Designing a minibinder against transcription factor Spi-C

Target, Spi-C: LPSSFPMTGKKIRLFQFLFEMLEDPRMASFISWVKPSAGIFQFSAQNKDELARIWGQFKGNKKVMTYQKLSRALRTYSRTGEITKVKRKLTYQFSLVVLRSL

Starting binder: SREEARRLDAALKRLLAAIERALRRAEASRRMSAEQKKAVLYALDVLKLRVKSARRRLKTANPREIRRLERKYREIERAFREVVREHLAGQ

The two are predicted to dock like this:
Amino acid sequence: LPSSFPMTGKKIRLFQFLFEMLEDPRMASFISWVKPSAGIFQFSAQNKDELARIWGQFKGNKKVMTYQKLSRALRTYSRTGEITKVKRKLTYQFSLVVLRSL
Amino acid sequence: SREEARRLDAALKRLLAAIERALRRAEASRRMSAEQKKAVLYALDVLKLRVKSARRRLKTANPREIRRLERKYREIERAFREVVREHLAGQ
């Protein structure tokens, strides 16, 4: 599991974490681009719970992060238009606003 | 070696600057439709982030990782040239 995330250990947003995982070849079994030119990516159905655990450990959560909690955060982003759910299983799209925020 | 890393970082910096220029040209274009402009901006902003990510990773990269980042640089550069050729030629 990657503990060598290139960004600092400061407060990072879930979308920053997801982008860096997408650019890390070691994480290809957890998350992958579907269409990078459109910001569209997909979670692995088999490994999504492990990705959630990695995210929780990375940000220092007191309790184990589940995919259910991760998906709640994604739904919040979807309501604000920051990351939207696409009509495809486990597939999401970064908004342009999010991409431009780094 | 760290010299290889320095050369790659310089190439990534140049590519980043080129992407930023293309973003400005796409945003200022009066000939592209709103739909075309959105698609071009998406592609360019993703490429910009990929370059920035590569530069961050390069700072602590060992020789094997440097070679991987060189390949990633070539992929990003190729994708950038395709966006420019397809959408910004003659703009």

Every structure and binding outcome here is predicted by computation, and none is measured.

Round 1. Binder Tyr42 lies against target Ala38, Ser95, Leu96 and Leu99 and hydrogen-bonds to the Phe94 backbone. Would Y42R strengthen the binder's grip? Prediction: Yes, it strengthens binding and becomes the incumbent. Arginine keeps target Ala38 and Leu99 and hydrogen-bonds to Gln93. Reaching Gln93 may be what helps.

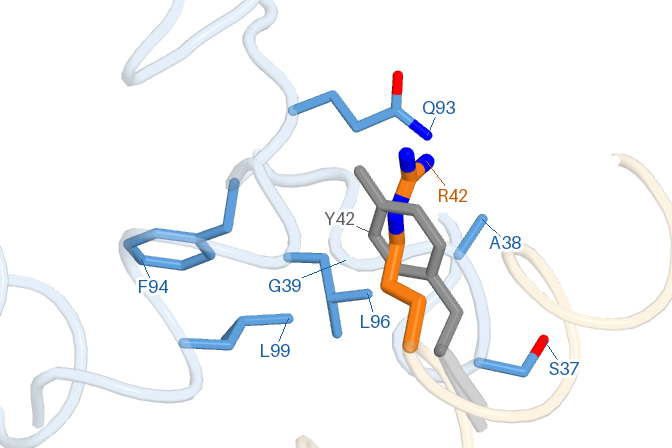
Y42R, with the old side chain gray, the new one orange, and target residues, including Ala38, Gln93 and Leu99, blue. Here and below, any dashes link polar atoms that lie close in one sampled model; the discussion ignores those that don't recur across predictions.

Round 2. Binder Glu27 salt-bridges to target Arg100, Ala43 touches target Ser37, and Leu49 sits among target Phe19, Leu99 and Leu102. What's the likely effect of E27N, A43I and L49F? Prediction: Likely a large loss. No reliable bound arrangement emerges. The bulkier side chains may crowd the interface, but no swap is isolated.

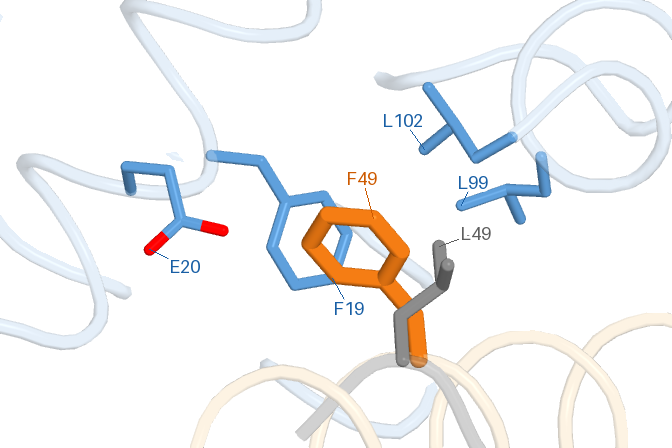
L49F beside target Phe19, Leu99 and Leu102.

Round 3. Binder Asp45 touches target Leu96 and salt-bridges to Arg100. Say we engineer in D45L: gain, loss or no real change? Prediction: No real change, so the incumbent stays. Leucine meets target Leu99, perhaps offsetting the lost salt bridge, and binder Lys38 replaces Leu41 against target Leu96.

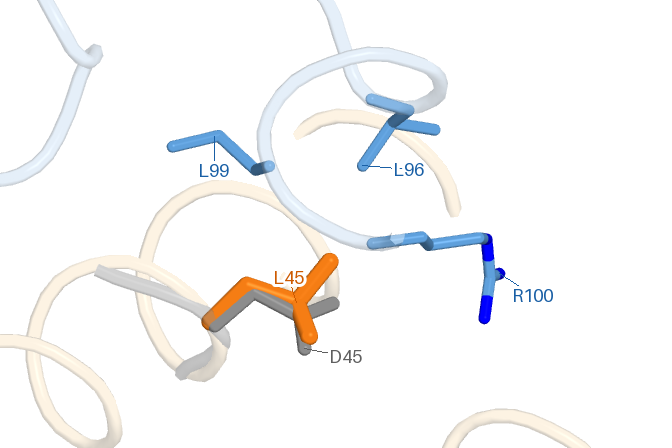
D45L beside target Leu96, Leu99 and Arg100.

Round 4. Binder Glu27 pairs with target Arg100, Leu41 touches target Leu96, and Arg56 pairs with target Glu20. Would the E27I, L41A, R56E variant bind less well than the incumbent? Prediction: Yes, far less well. Both salt bridges vanish and alanine only grazes target Leu96. Glutamate may also repel target Glu20, though these effects cannot be separated.

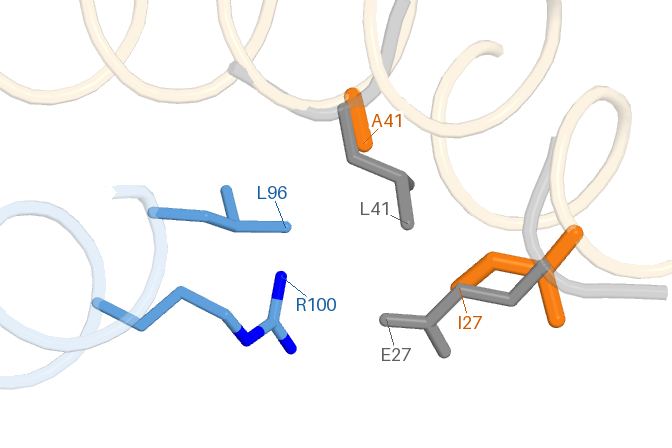
L41A and E27I with target Leu96 and Arg100.

Round 5. Arg68, on the binder's third helix, rests on target Pro25. Suppose someone swaps in R68Y. Would that be an upgrade? Prediction: No, more of a wash. Tyrosine covers the same proline, suggesting that this contact needs no charge.

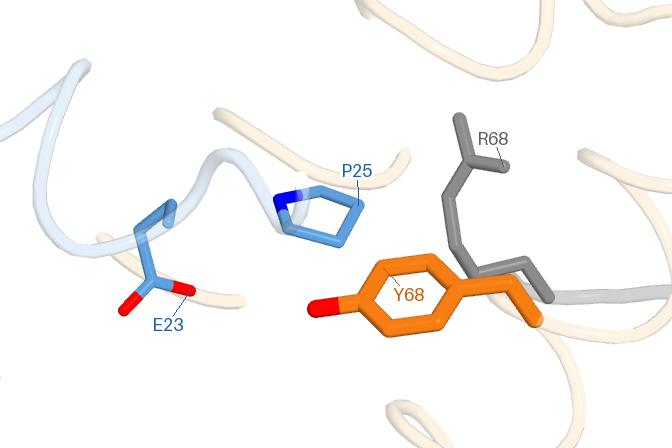
R68Y near target Glu23 and Pro25.

Round 6. Binder Leu41 touches target Leu96, Arg42 hydrogen-bonds to target Gln93, and Arg50 lies on target Phe19 while pairing with Glu23. Would L41V, R42A and R50F strengthen the grip? Prediction: No, they greatly weaken it. The complex cannot be modelled with confidence, plausibly because two polar anchors disappear together.

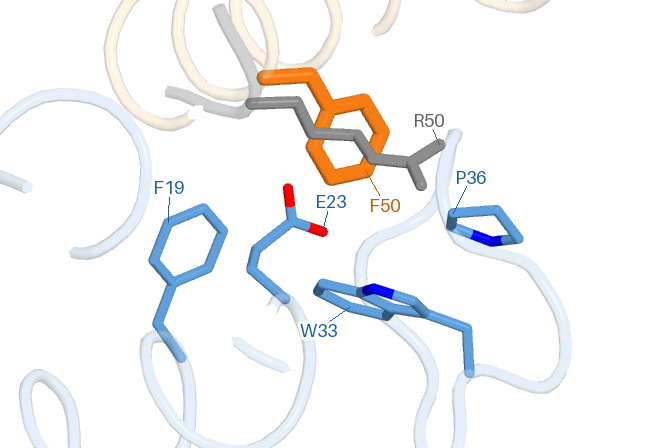
R50F with target Phe19, Glu23, Trp33 and Pro36.

Round 7. Binder Leu41 makes a hydrophobic contact with target Leu96. What's the likely effect of L41H? Prediction: Likely a loss. Histidine only brushes target Leu96 and Arg100, and binder Asp45 stops packing against that arginine. A polar ring probably covers this greasy spot poorly.

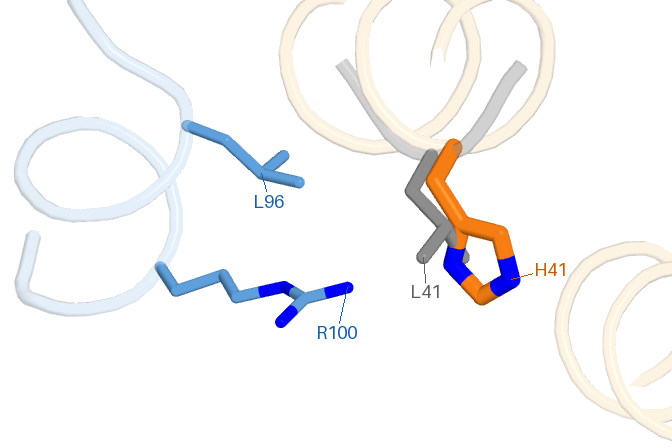
L41H near target Leu96 and Arg100.

Round 8. Binder Leu49 nestles among target Phe19, Leu99 and Leu102. Say we introduce L49M: gain, loss or no real change? Prediction: A large loss. Methionine keeps target Phe19 and Leu102 but misses Leu99, while binder Arg42 stops packing against target Gln93. A long, unbranched chain may fit badly, though the contacts hardly explain so large a drop.

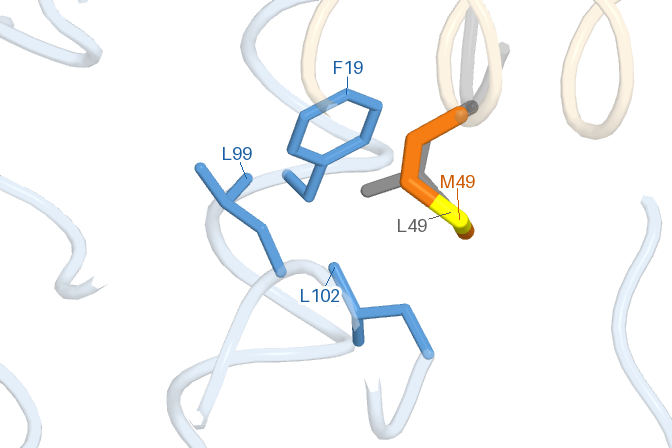
L49M among target Phe19, Leu99 and Leu102.

Round 9. Binder Arg42 touches target Ala38 and Leu99 and hydrogen-bonds to Gln93. Would the R42K variant bind less well than the incumbent? Prediction: Yes, less well. Lysine bonds to the backbones of target Ala38 and Phe94 but leaves Gln93. Positive charge alone seems insufficient.

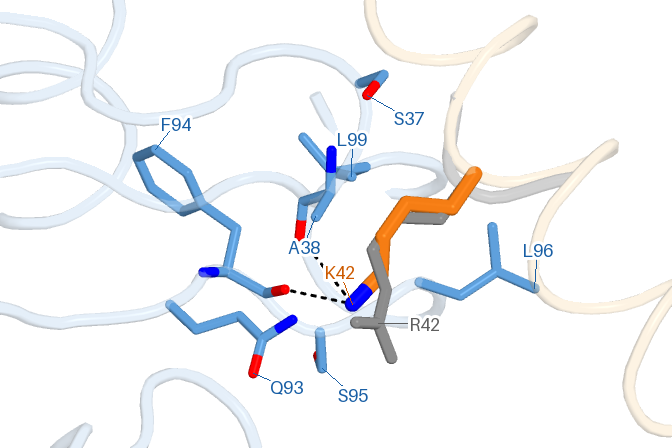
R42K with target Ala38, Gln93 and Phe94.

Round 10. Glu27, on the binder's first helix, salt-bridges to target Arg100. Suppose someone swaps in E27Y. Is that an upgrade? Prediction: No, a wash. Tyrosine lies against the same arginine and hydrogen-bonds to it, which probably compensates for the lost charge pair.

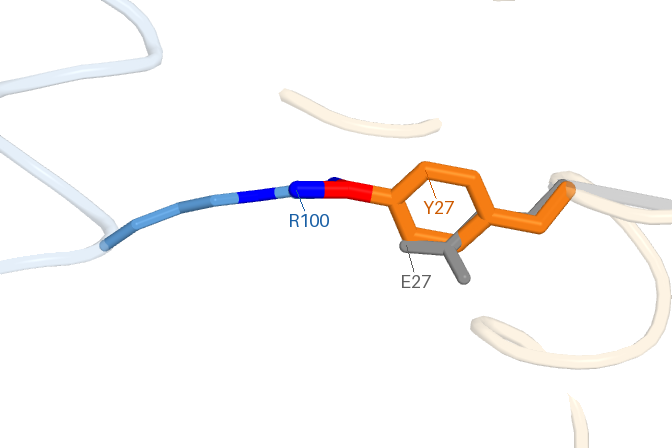
E27Y beside target Arg100.

Round 11. Binder Arg42 sits against target Ala38, Gln93 and Leu99. Would R42W strengthen the grip? Prediction: No, it weakens it severely. The binder finds no convincing placement, so the broad, rigid indole may not fit where a flexible arginine does.

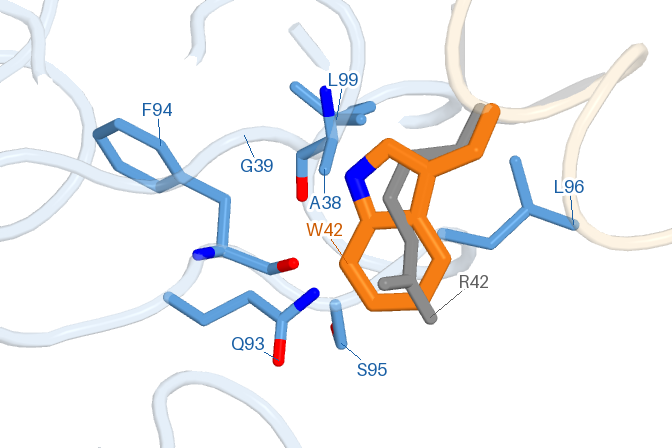
R42W with target Ala38, Gln93 and Leu99.

Round 12. Binder Glu27 pairs with target Arg100, Leu41 touches target Leu96, and Arg57 salt-bridges to target Glu20 and Asp24. What's the likely effect of E27K, L41S and R57N? Prediction: Likely a large loss. Lysine puts a like charge near target Arg100, serine scarcely reaches target Leu96, and asparagine trades both bridges for a hydrogen bond to target Ser4. Each could contribute.

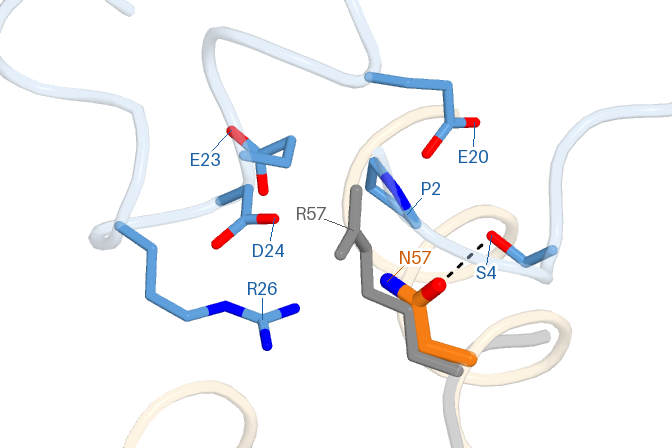
R57N near target Ser4, Glu20 and Asp24.

Round 13. Binder Leu23 grazes target Arg100, Asp45 pairs with it, and Leu49 touches target Phe19, Leu99 and Leu102. Say we build in L23I, D45P and L49Y: gain, loss or no real change? Prediction: A large loss. Isoleucine makes no lasting contact, proline meets target Leu99, and tyrosine hydrogen-bonds to target Glu20. Proline may distort the binder's second helix, and tyrosine may be too bulky.

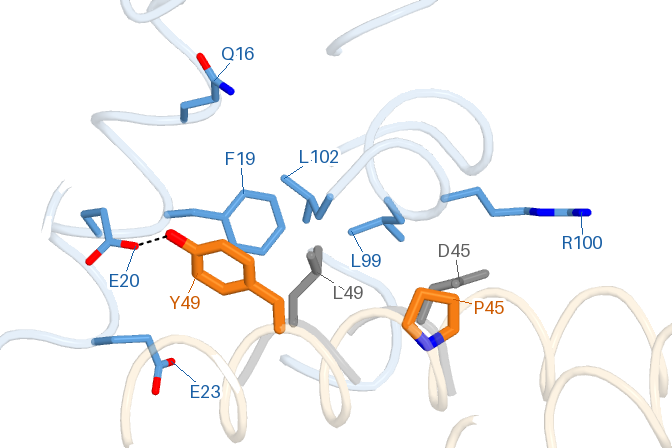
L49Y and D45P with target Phe19, Glu20, Leu99 and Leu102.

Round 14. Binder Asp45 pairs with target Arg100, Leu47 has no stable target contact, and Leu49 touches target Phe19, Leu99 and Leu102. Would the D45L, L47A, L49V variant bind less well than the incumbent? Prediction: No, it binds better, and all three swaps join Y42R in the new incumbent. Binder Leu45 covers target Leu99 and Arg100, Val49 keeps target Phe19 and Leu102, and Ala47 stays uninvolved. Binder Lys38 takes over target Leu96, and Arg42 moves its hydrogen bond to the target's Phe94 backbone. D45L alone is neutral, so the gain presumably needs at least one companion swap.

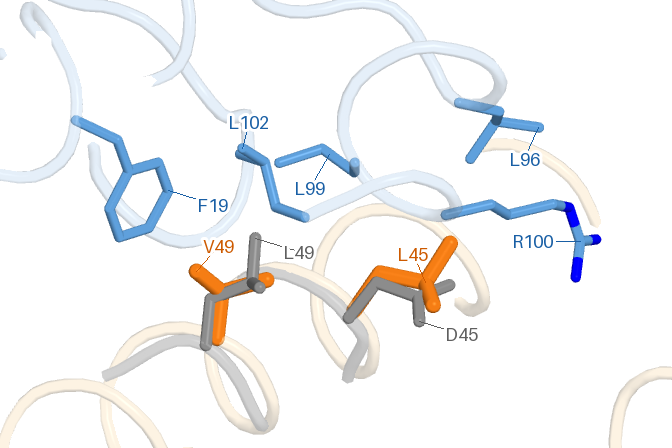
L49V and D45L with target Phe19, Leu99, Arg100 and Leu102.

Round 15. Binder Ala43 touches target Ser37, and their backbones share a hydrogen bond. Suppose someone swaps in A43S. Would that be an upgrade? Prediction: No, more of a wash. Serine keeps the contact without the backbone bond, which therefore looks dispensable.

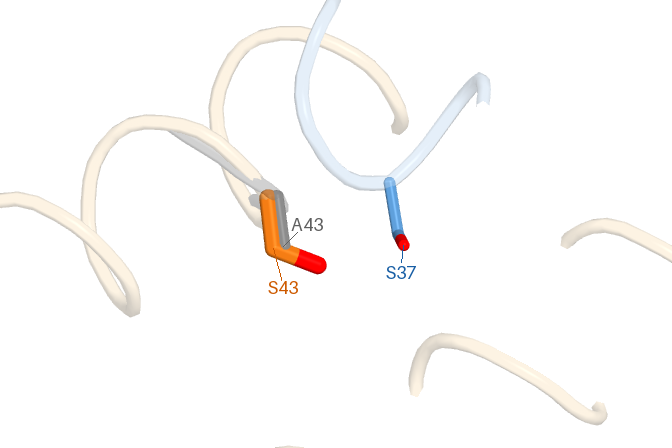
A43S beside target Ser37.

Round 16. Binder Ala39 grazes target Ser37, Leu41 now only brushes target Leu96 and Arg100, and Arg50 pairs with target Glu23. Would A39L, L41I and R50P strengthen the grip? Prediction: No, they weaken it sharply. Leucine and isoleucine make little or no contact. Proline touches target Phe19 and Glu23 but cannot form the salt bridge, and it may kink the helix.

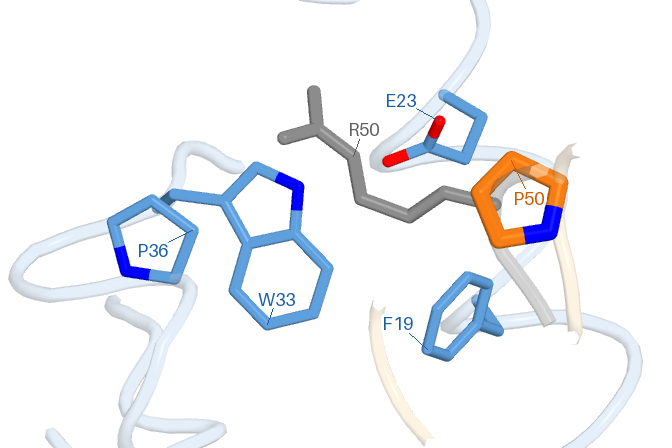
R50P near target Phe19 and Glu23.

Round 17. Binder Glu27 and Arg50 pair with target Arg100 and Glu23 respectively, and binder Arg68 rests on target Pro25. What's the likely effect of E27M, R50K and R68Q? Prediction: Likely no real change. Lysine preserves the bridge to target Glu23 and also touches Trp33. Methionine and glutamine largely let go, suggesting that their positions are secondary.

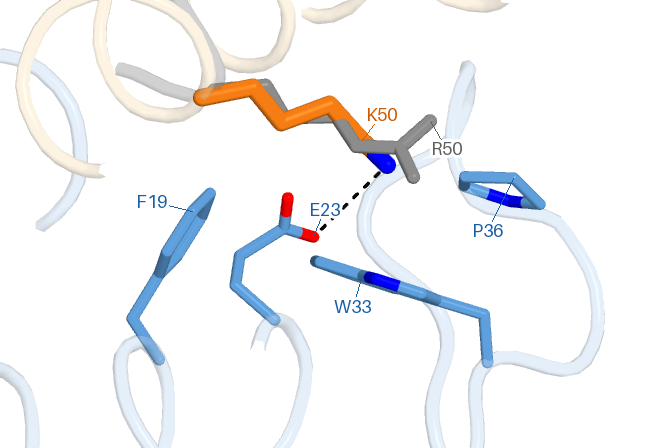
R50K with target Phe19, Glu23 and Trp33.

Round 18. Binder Arg50 lies along target Phe19 and salt-bridges to Glu23. Say we engineer in R50F alone: gain, loss or no real change? Prediction: A large loss. The ring adds contacts with target Trp33 and Pro36, but the bridge is gone and binder Ala43 leaves target Ser37. Extra packing apparently cannot replace a polar partner for target Glu23.

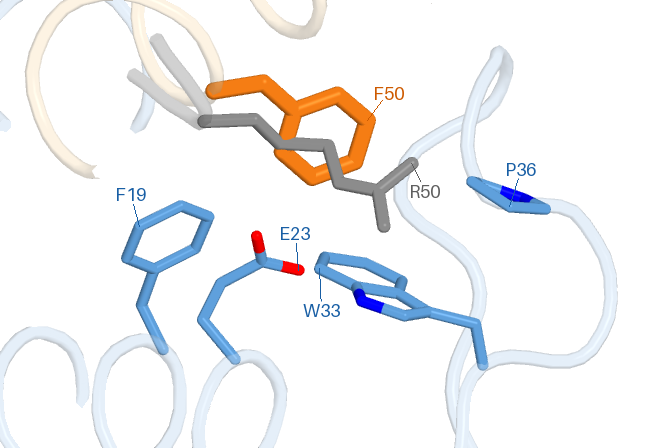
R50F among target Phe19, Glu23, Trp33 and Pro36.

Round 19. Binder Arg42 touches target Ala38, Gln93 and Leu96 and bonds to the Phe94 backbone. Binder Ala43 meets target Ser37, and Arg50 pairs with target Glu23. Would the R42Y, A43Q, R50Q variant bind less well than the incumbent? Prediction: No, about as well, and the incumbent stays. Tyrosine keeps the backbone bond and, unlike in the starting design, reaches target Gln93. Binder Gln43 still touches target Ser37, and Gln50 hydrogen-bonds to target Glu23, perhaps standing in for the salt bridge.

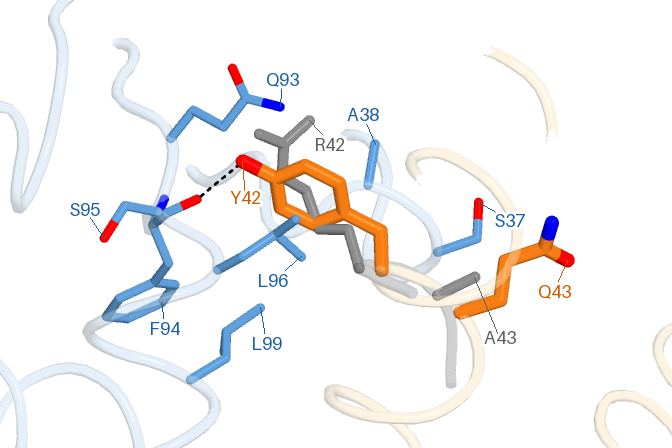
R42Y and A43Q with target Ser37, Gln93 and Phe94.

The best design carries Y42R, D45L, L47A and L49V. It is predicted to bind far better than the start, with a confidently modelled interface.

Final binder: SREEARRLDAALKRLLAAIERALRRAEASRRMSAEQKKAVLRALLVAKVRVKSARRRLKTANPREIRRLERKYREIERAFREVVREHLAGQ

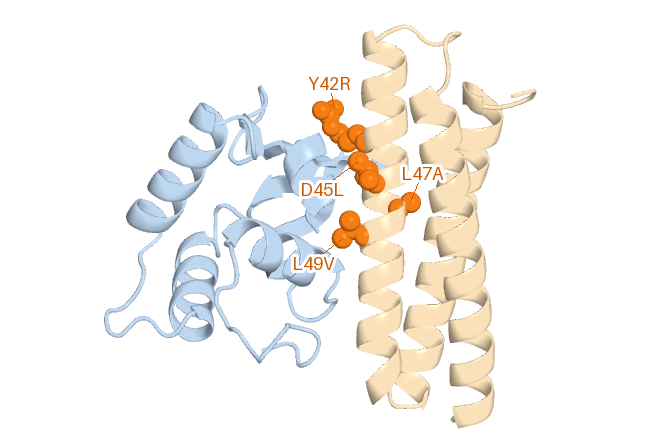
The final complex, with the target pale blue, the binder pale orange, and side chains that differ from the start as orange spheres.

The predictions favor an interface carried by the binder's second helix. Its hydrophobic middle, Leu45, Val46 and Val49, covers target Phe19, Pro36, Leu99 and Leu102, with a compact, branched side chain preferred at 49. Binder position 42 does best when it reaches target Gln93, as arginine does and tyrosine sometimes can. Position 50 favors a long polar partner for target Glu23: arginine or, in the combinations tried, lysine or glutamine. Binder Arg56 and Arg57 complement the acidic patch at target Glu20 and Asp24, though neither is tested alone, and binder Leu41 or Lys38 covers target Leu96. Binder positions 27 and 68 are more forgiving.

The predictions disfavor histidine at binder position 41, lysine or tryptophan at 42, methionine at 49 and phenylalanine at 50. On the weaker evidence of combined swaps, they also disfavor aromatic rings at 49, prolines in the second helix, and like charges facing each other across the interface.